Side chains at the interface of a minibinder and a MoaF-like protein

An arginine stands on one strand of the target, a MoaF-like domain-containing protein, its long charged side chain bordering a patch rich in alanine, threonine and glycine. An 84-residue helical minibinder is modelled against this surface. Every structure and binding outcome here comes from computation, and none from measurement.

Target sequence: MNASTRRPPFAGKTFEVRYDGLTALNAYDEDGRHMRYAITDGPYAGATGEVEYTWQPVAADTYAIAWQEADRATVVHIDDFAAGTSRTFFTAASLDFHRLDGSLRAV

Starting binder sequence: SMEDALREIEAYIDYMKREFPDKAEVLERAKGAFRRAVQSRGAGAEELLKMARRYAGFLEAVGLSKKARKDFYRELRRAILANA

Computed backbone of the complex, before any changes:
């Protein structure tokens, strides 16, 4: 609980993530606990959502950021904010496992 | 037509980019999403209204005021319905 109340350096900022077939805006709330997203390209464009996330620094400017969707799909990002890269491990509610590699930039 | 609605939506978003320059990149991405919905997916009024409502909520989440959120939805809804 107390570790999740620290504010990561990306709190209060919005980033665009681009993967093949999926582009989204991820807006990290100032509270360091919630993220809101808007999908802007791909088959799910127009969708929005809100998640509660956890995070862990894993190297300089690189963070593991993880959450569970309302349908219990599980998402882990490995985001390098200095290099502008994002890798996502996504396990759907169906248990299908996906790996997405792409870019990350502040907007 | 929804192409006419799109033209009005894009004009309002361009106005918002001038009014809220610190949100211009977010607004540009929203404009692109509306353009692709109409021009690439053939979205009708119902889909565009859902997008307008959802993106208005997201814009408030990224720091626009409640008034700006309401104005965004009102203007987009007007444009969509007038051209339905």
């Amino acid at each position: 609980m107390n570790a999740s109340t620290r504010r990561p350096p990306f709190a209060g900022k919005t980033f665009e993530v681009r993967y093949d077939g999926l582009t989204a805006l991820n807006a990290y709330d100032e509270d360091g606990r919630h993220m809101r997203y808007a999908i802007t390209d791909g088959p799910y464009a127009g969708a929005t959502g809100e998640v509660e996330y956890t995070w862990q620094p894993v190297a300089a400017d690189t963070y593991a950021i993880a959450w569970q969707e309302a349908d219990r799909a599980t998402v882990v990002h490995i985001d390098d904010f200095a290099a502008g890269t994002s890798r996502t491990f996504f396990t759907a509610a169906s248990l299908d496992f996906h790996r997405l590699d792409g870019s990350l930039r502040a907007v | 037509s929804m192409e006419d609605a799109l033209r009005e939506i894009e004009a309002y978003i361009d106005y918002m980019k001038r009014e809220f320059p610190d949100k211009a990149e977010v607004l540009e991405r929203a404009k692109g999403a509306f353009r692709r919905a109409v021009q690439s997916r053939g979205a009708g009024a119902e889909e565009l209204l859902k997008m307008a409502r959802r993106y208005a909520g997201f814009l408030e989440a990224v720091g626009l005021s409640k008034k700006a959120r309401k104005d965004f939805y009102r203007e987009l809804r007007r444009a969509i319905l007038a051209n339905a």

The arginine is target R36. From the binder's third helix, F58 rests against it and against target L25, A27, Y37 and A38. The binder has its own R36, in the second helix, which forms a salt bridge with target D41 and a hydrogen bond to the backbone of target T40. Each trial makes one substitution in the incumbent, the best design so far, and is judged against it.

Q: Binder A61, in the third helix, sits against target R36. Would the A61W variant outcompete the incumbent for the target?

A: No, it is predicted to lose by a wide margin. The tryptophan still meets target R36 and also reaches G49. Its large ring probably fits poorly where a methyl group lets the helix lie close.

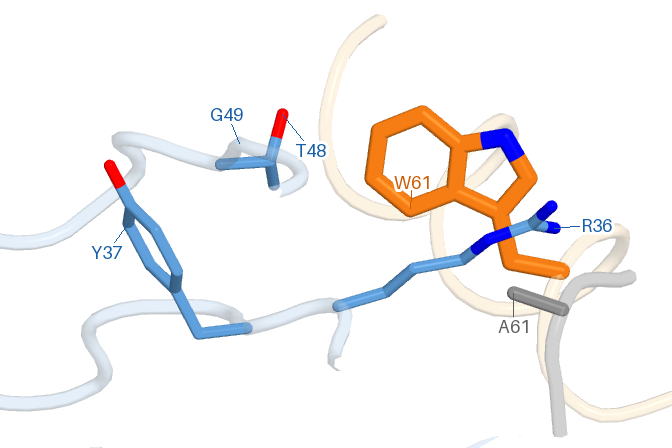
A61W, with the old side chain in gray, the new one in orange, and target R36, Y37, T48 and G49 in blue. Each close-up shows one of several predicted models, with close polar atoms joined by dashes; the text follows the consensus of the predictions, so the two can differ.

Q: Binder R29, in the second helix, touches target L25 and forms a salt bridge with E16, close to the like charges of target R18 and R105. True or false: with R29Y, the binder no longer binds as well as the incumbent.

A: True, predicted binding is far weaker, and the variant has no reliable placement on the target. A rigid aromatic ring may be too bulky here.

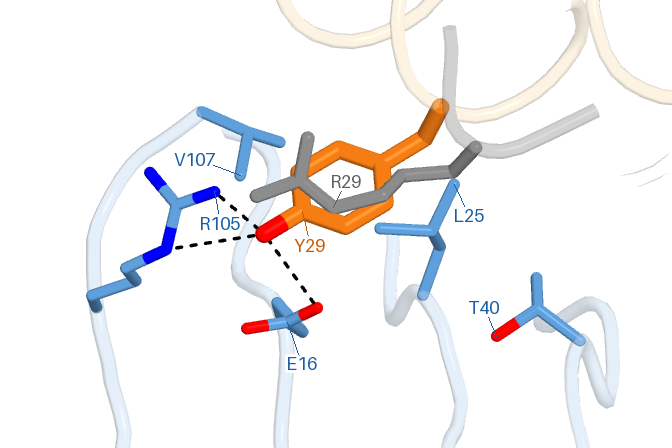
R29Y beside target E16, L25 and R105.

Q: Binder V26, also in the second helix, only grazes target T14, L25 and V107. Is V26F likely to improve, impair or maintain binding?

A: It is predicted to impair binding severely. No convincing bound arrangement emerges, which suggests that the light contact of valine does not mean there is room for phenylalanine.

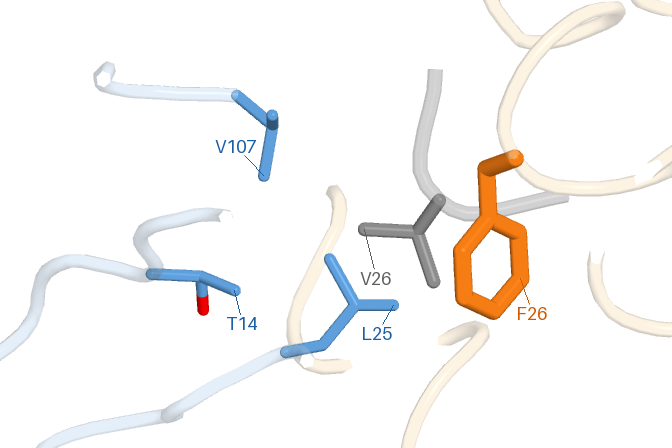
V26F with target T14, L25 and V107.

Q: Return to binder R29, lying against target E16 and L25. What does R29K, which keeps the positive charge, do to binding?

A: It greatly weakens predicted binding. Lysine retains both contacts and the salt bridge, but binder Y55 loses its hydrogen bond to target G46 and its contact with T48, and now touches T40. The salt bridge is apparently not enough, and the cost may lie in that shift elsewhere.

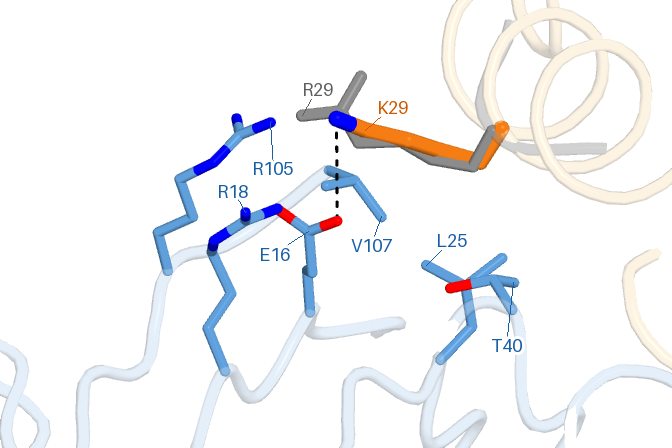
R29K among target E16, R18, L25 and R105.

Q: Binder Y55, in the third helix, covers target A38, G46 and T48 and hydrogen-bonds to the backbone of I39 and G46. Would Y55I outcompete the incumbent?

A: No, it is expected to lose. Isoleucine merely brushes the same patch, and binder R36 loses its hydrogen bond to target T40. New contacts from binder V26, R29 and R41 to target L25, T40 and P43, respectively, do not compensate. Tyrosine's reach and hydroxyl both seem to be missed.

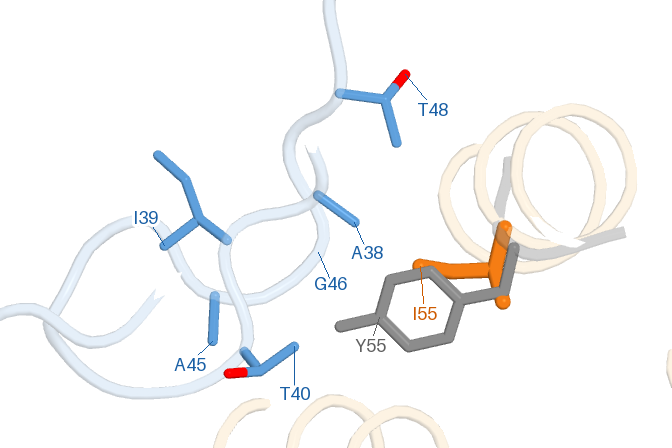
Y55I over target A38, I39, G46 and T48.

Q: Binder A33, in the second helix, rests on target T40. True or false: A33N leaves the binder with a weaker hold than the incumbent's.

A: True, the computed hold is much weaker, with no settled position on the target. Asparagine is larger and needs hydrogen-bond partners, and this close approach may offer it too little room.

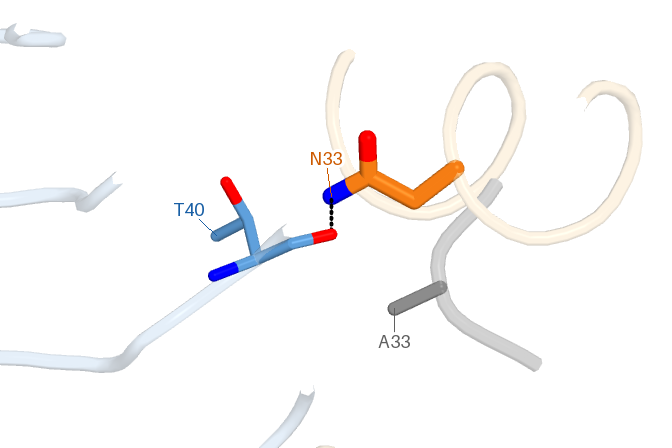
A33N next to target T40.

Q: Binder E25, in the second helix, forms a salt bridge with target R105 and touches V107. Estimate whether E25V improves, impairs or maintains binding.

A: It likely impairs binding, by the prediction. Valine still touches target V107, and binder V26 and R29 gain contacts with target L25 and T40, respectively. The salt bridge is gone, however, and losing a polar partner for R105 is the probable cost.

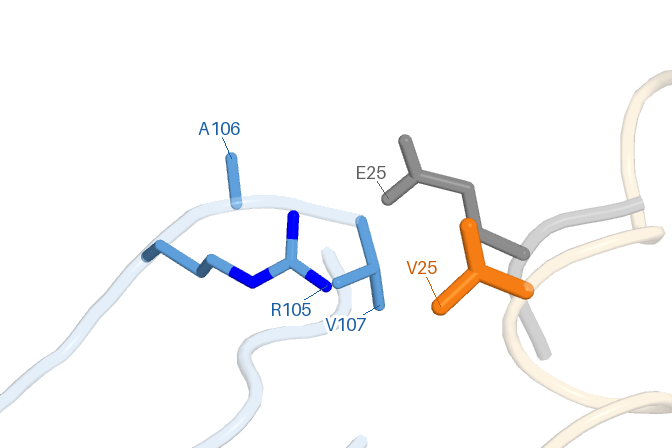
E25V near target R105, A106 and V107.

Q: Binder Y55 lays its ring on target A38, G46 and T48 while bonding to the target backbone. What does Y55E do to binding?

A: It sharply weakens predicted binding, leaving no dependable model of the complex. Glutamate removes the ring and probably places a charge where little can balance it.

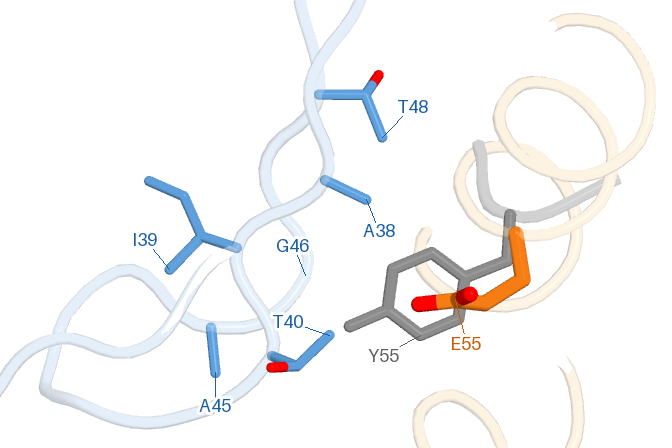
Y55E, laid onto the earlier design's pose, with target A38, I39, G46 and T48.

Q: Binder E8, in the first helix, has no lasting contact with the target. Would the E8R variant outcompete the incumbent?

A: Yes, it is predicted to win, and E8R is carried forward. The arginine makes no steady contact either, and binder Y55 loses its contact with target T48, so the contacts do not explain the gain. An effect on overall charge or helix stability is possible.

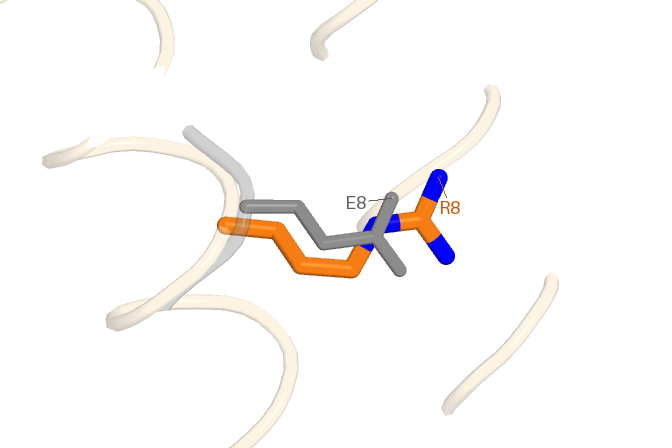
E8R, with no target residue close enough to be drawn.

Q: In this incumbent, binder R54 in the third helix only skims target G46, A47 and T48. True or false: with R54N, the binder no longer binds as well.

A: False, it is predicted to bind better, and R54N joins E8R in the incumbent. Asparagine hydrogen-bonds to the backbone of target G46 and settles against T48. Glycine leaves its backbone accessible, and a short amide seems well sized to meet it.

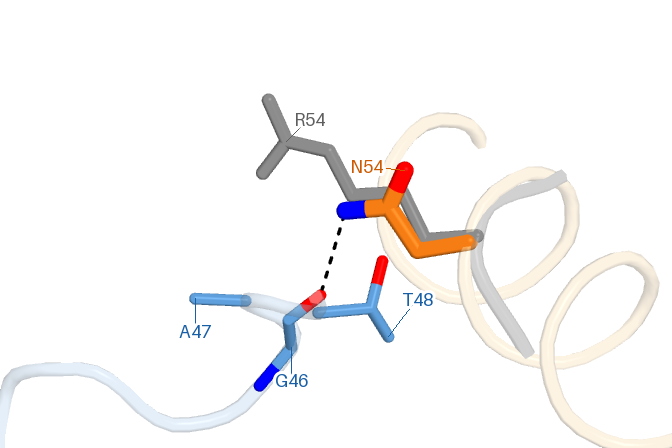
R54N beside target G46, A47 and T48.

Q: Binder A33 still leans on target T40. Should we expect A33T to improve, impair or maintain binding?

A: The prediction is that it impairs binding. Threonine keeps the contact, adds a hydrogen bond to the T40 backbone and reaches target A45. Meanwhile, binder Y55 loses its hydrogen bonds to target I39 and G46 and its packing against G46. The local gain appears to come at the tyrosine's expense.

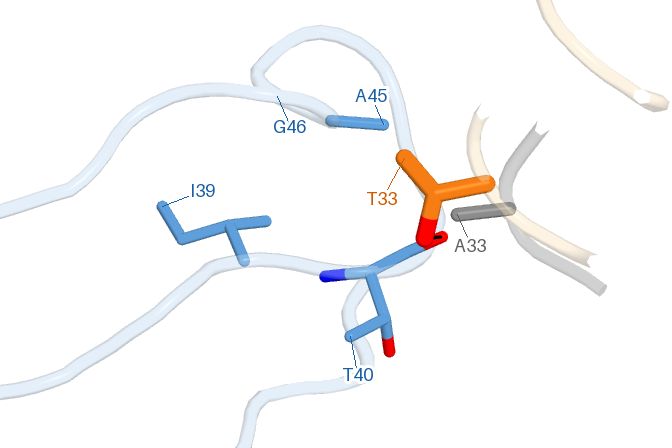
A33T with target I39, T40, A45 and G46.

Q: Binder R41, in the second helix, makes only glancing contact with target G42 and A45. What does R41I do to binding?

A: It weakens modelled binding greatly, and the binder's placement becomes uncertain. Such faint contacts do not explain so large a loss, though a branched, nonpolar residue may suit this part of the helix poorly.

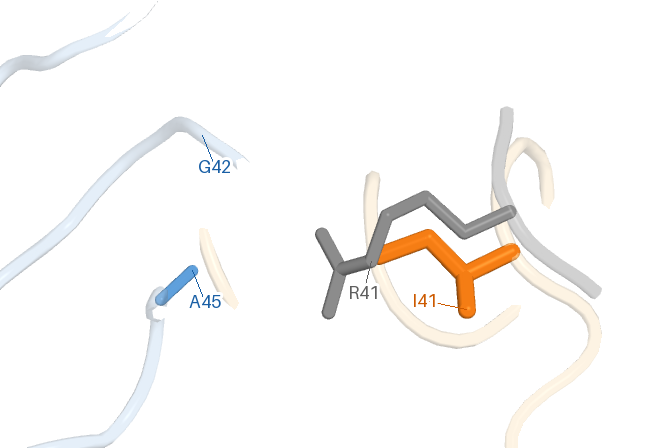
R41I near target G42 and A45.

Q: Binder Y55 spans target A38, G46 and T48 in the current incumbent and bonds to the backbone of I39 and G46. Would Y55L compete better for the target?

A: No, it is predicted to lose heavily. Leucine keeps just a faint touch on target A38. Hydrophobic character alone seems a poor replacement for a flat ring tipped with a hydroxyl.

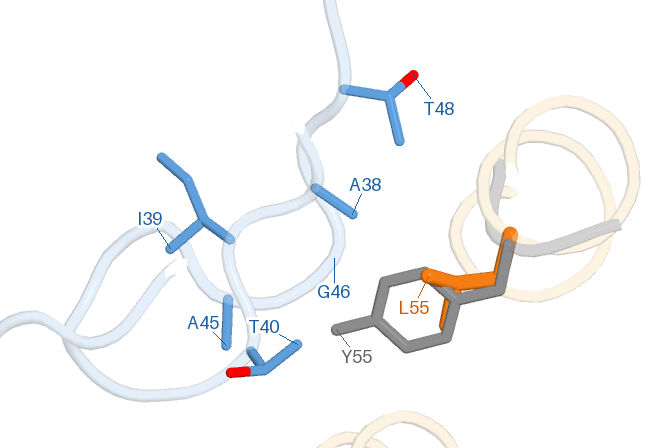
Y55L over target A38, I39, G46 and T48.

Q: Binder A61 remains tucked against target R36. True or false: the A61L variant binds less well than the incumbent.

A: True, far less well in the prediction, with no trustworthy bound position. Since leucine and tryptophan both fare badly, the likely constraint is space.

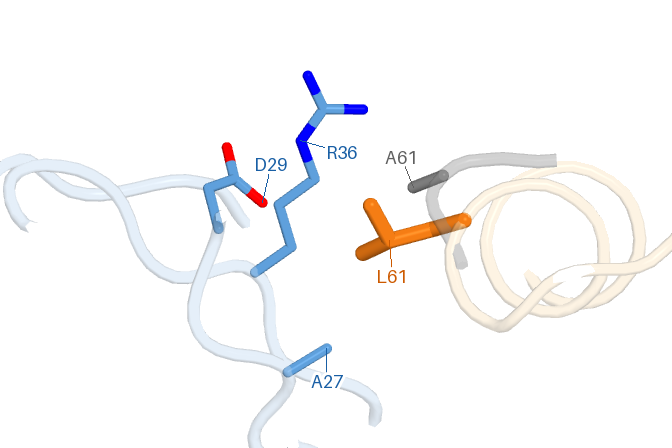
A61L beside target A27, D29 and R36.

Q: Consider binder Y55 again, with its ring on the target's small residues and its bonds to the backbone of I39 and G46. Estimate whether Y55R improves, impairs or maintains binding.

A: It is predicted to impair binding drastically, and no clear docking arrangement remains. Arginine has length and can donate hydrogen bonds, but a flexible, charged chain probably cannot reproduce tyrosine's fit.

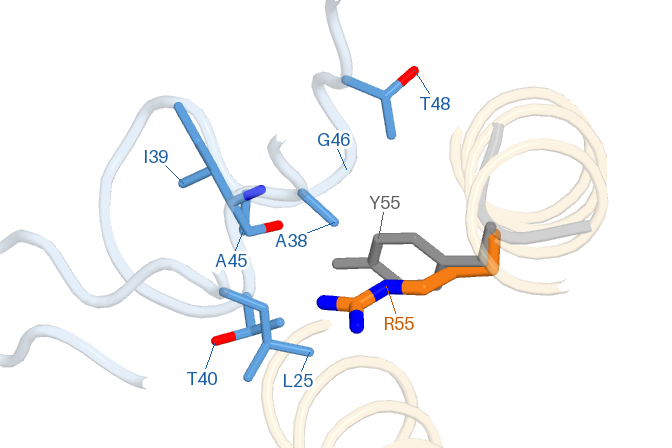
Y55R, laid onto the earlier design's pose, with target L25, A38, I39 and G46.

Q: Binder A33 touches target T40 as before. What does A33N do to binding now that the incumbent carries E8R and R54N?

A: It again weakens predicted binding greatly, and again the complex is poorly defined. Together with the threonine result, this suggests that little more than a methyl group fits.

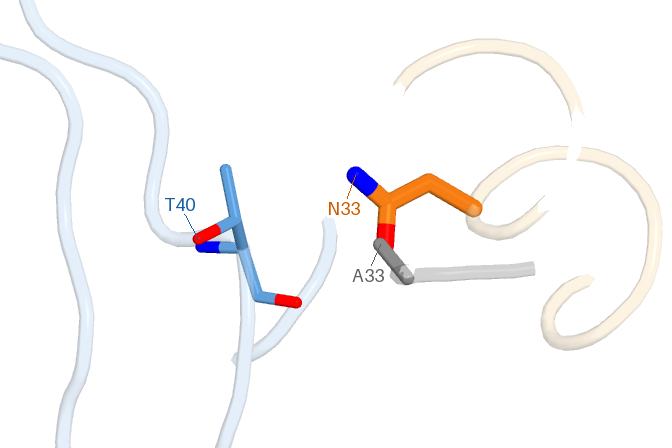
A33N facing target T40.

Q: Binder R29 still contacts target L25 and pairs with E16, near the positive charge of target R105. Would R29A outcompete the incumbent?

A: Yes, it is expected to, and R29A is carried forward. Alanine keeps the L25 contact while giving up both the salt bridge and the like-charge encounter. In the third helix, binder E60 gains a salt bridge with target R36, and binder V62 meets target T14. A small residue may let the helices settle in a way that arginine, lysine and tyrosine do not.

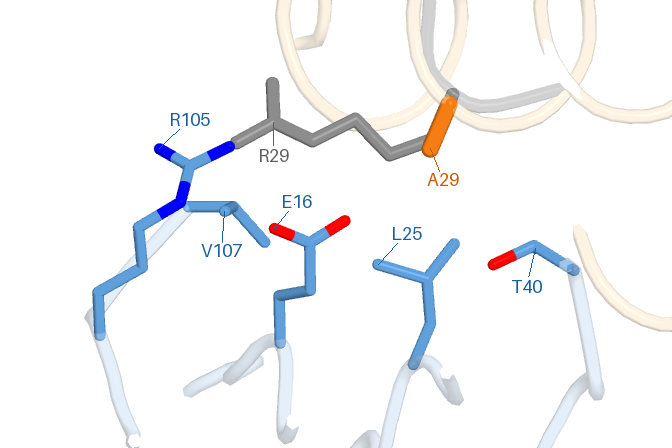
R29A among target E16, L25 and R105.

Q: Binder E25 retains its salt bridge with target R105 and its contact with V107. True or false: with E25Q, the binder no longer binds as well as the incumbent.

A: False, it is predicted to bind about as well, and the incumbent keeps E25. Glutamine hydrogen-bonds to target R105 and still touches V107. Set beside the valine result, this suggests that a polar partner matters more here than a full charge.

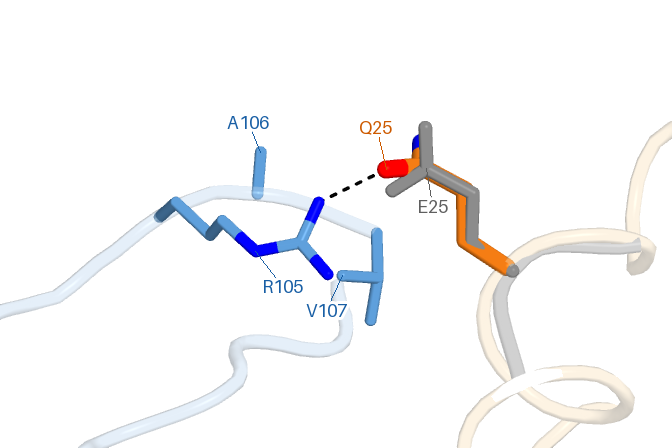
E25Q near target R105, A106 and V107.

The best design overall carries E8R, R29A and R54N. It is predicted to bind far better than the starting design, and its interface is modelled with confidence.

Final binder sequence: SMEDALRRIEAYIDYMKREFPDKAEVLEAAKGAFRRAVQSRGAGAEELLKMARNYAGFLEAVGLSKKARKDFYRELRRAILANA

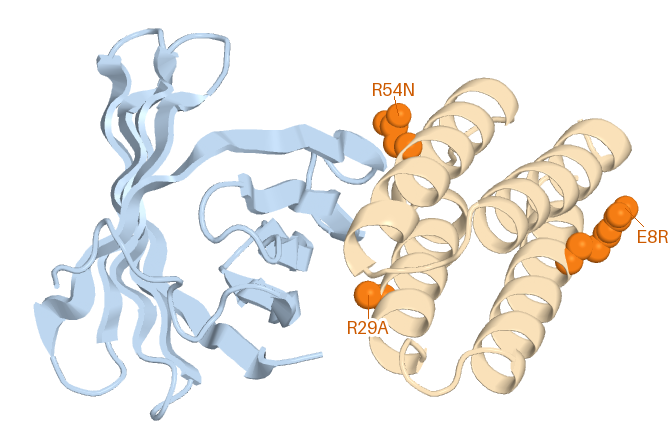
The whole final complex, with the target in pale blue, the binder in pale orange, and the E8R, R29A and R54N side chains as orange spheres.

So what does this target want from a binder? The predictions favor second and third helices that lie close to its strands and hydrogen-bond to its backbone. Binder Y55 does this at target I39 and G46, and is preferred to isoleucine, leucine, glutamate and arginine. Beside it, a short amide at binder position 54 also reaches G46. Binder F58 and V62 supply nonpolar packing, while binder R36 and E60 pair with target D41 and R36, respectively, although no trial tests these positions directly.

Elsewhere on the binder, the predictions favor alanine at 29, 33 and 61, valine over phenylalanine at 26, and glutamate or glutamine at 25 to meet target R105. They also favor arginine at 8 and 41, for reasons the contacts leave unclear. They count against added bulk where the helices approach the target, and against new contacts that cost Y55 its backbone hydrogen bonds.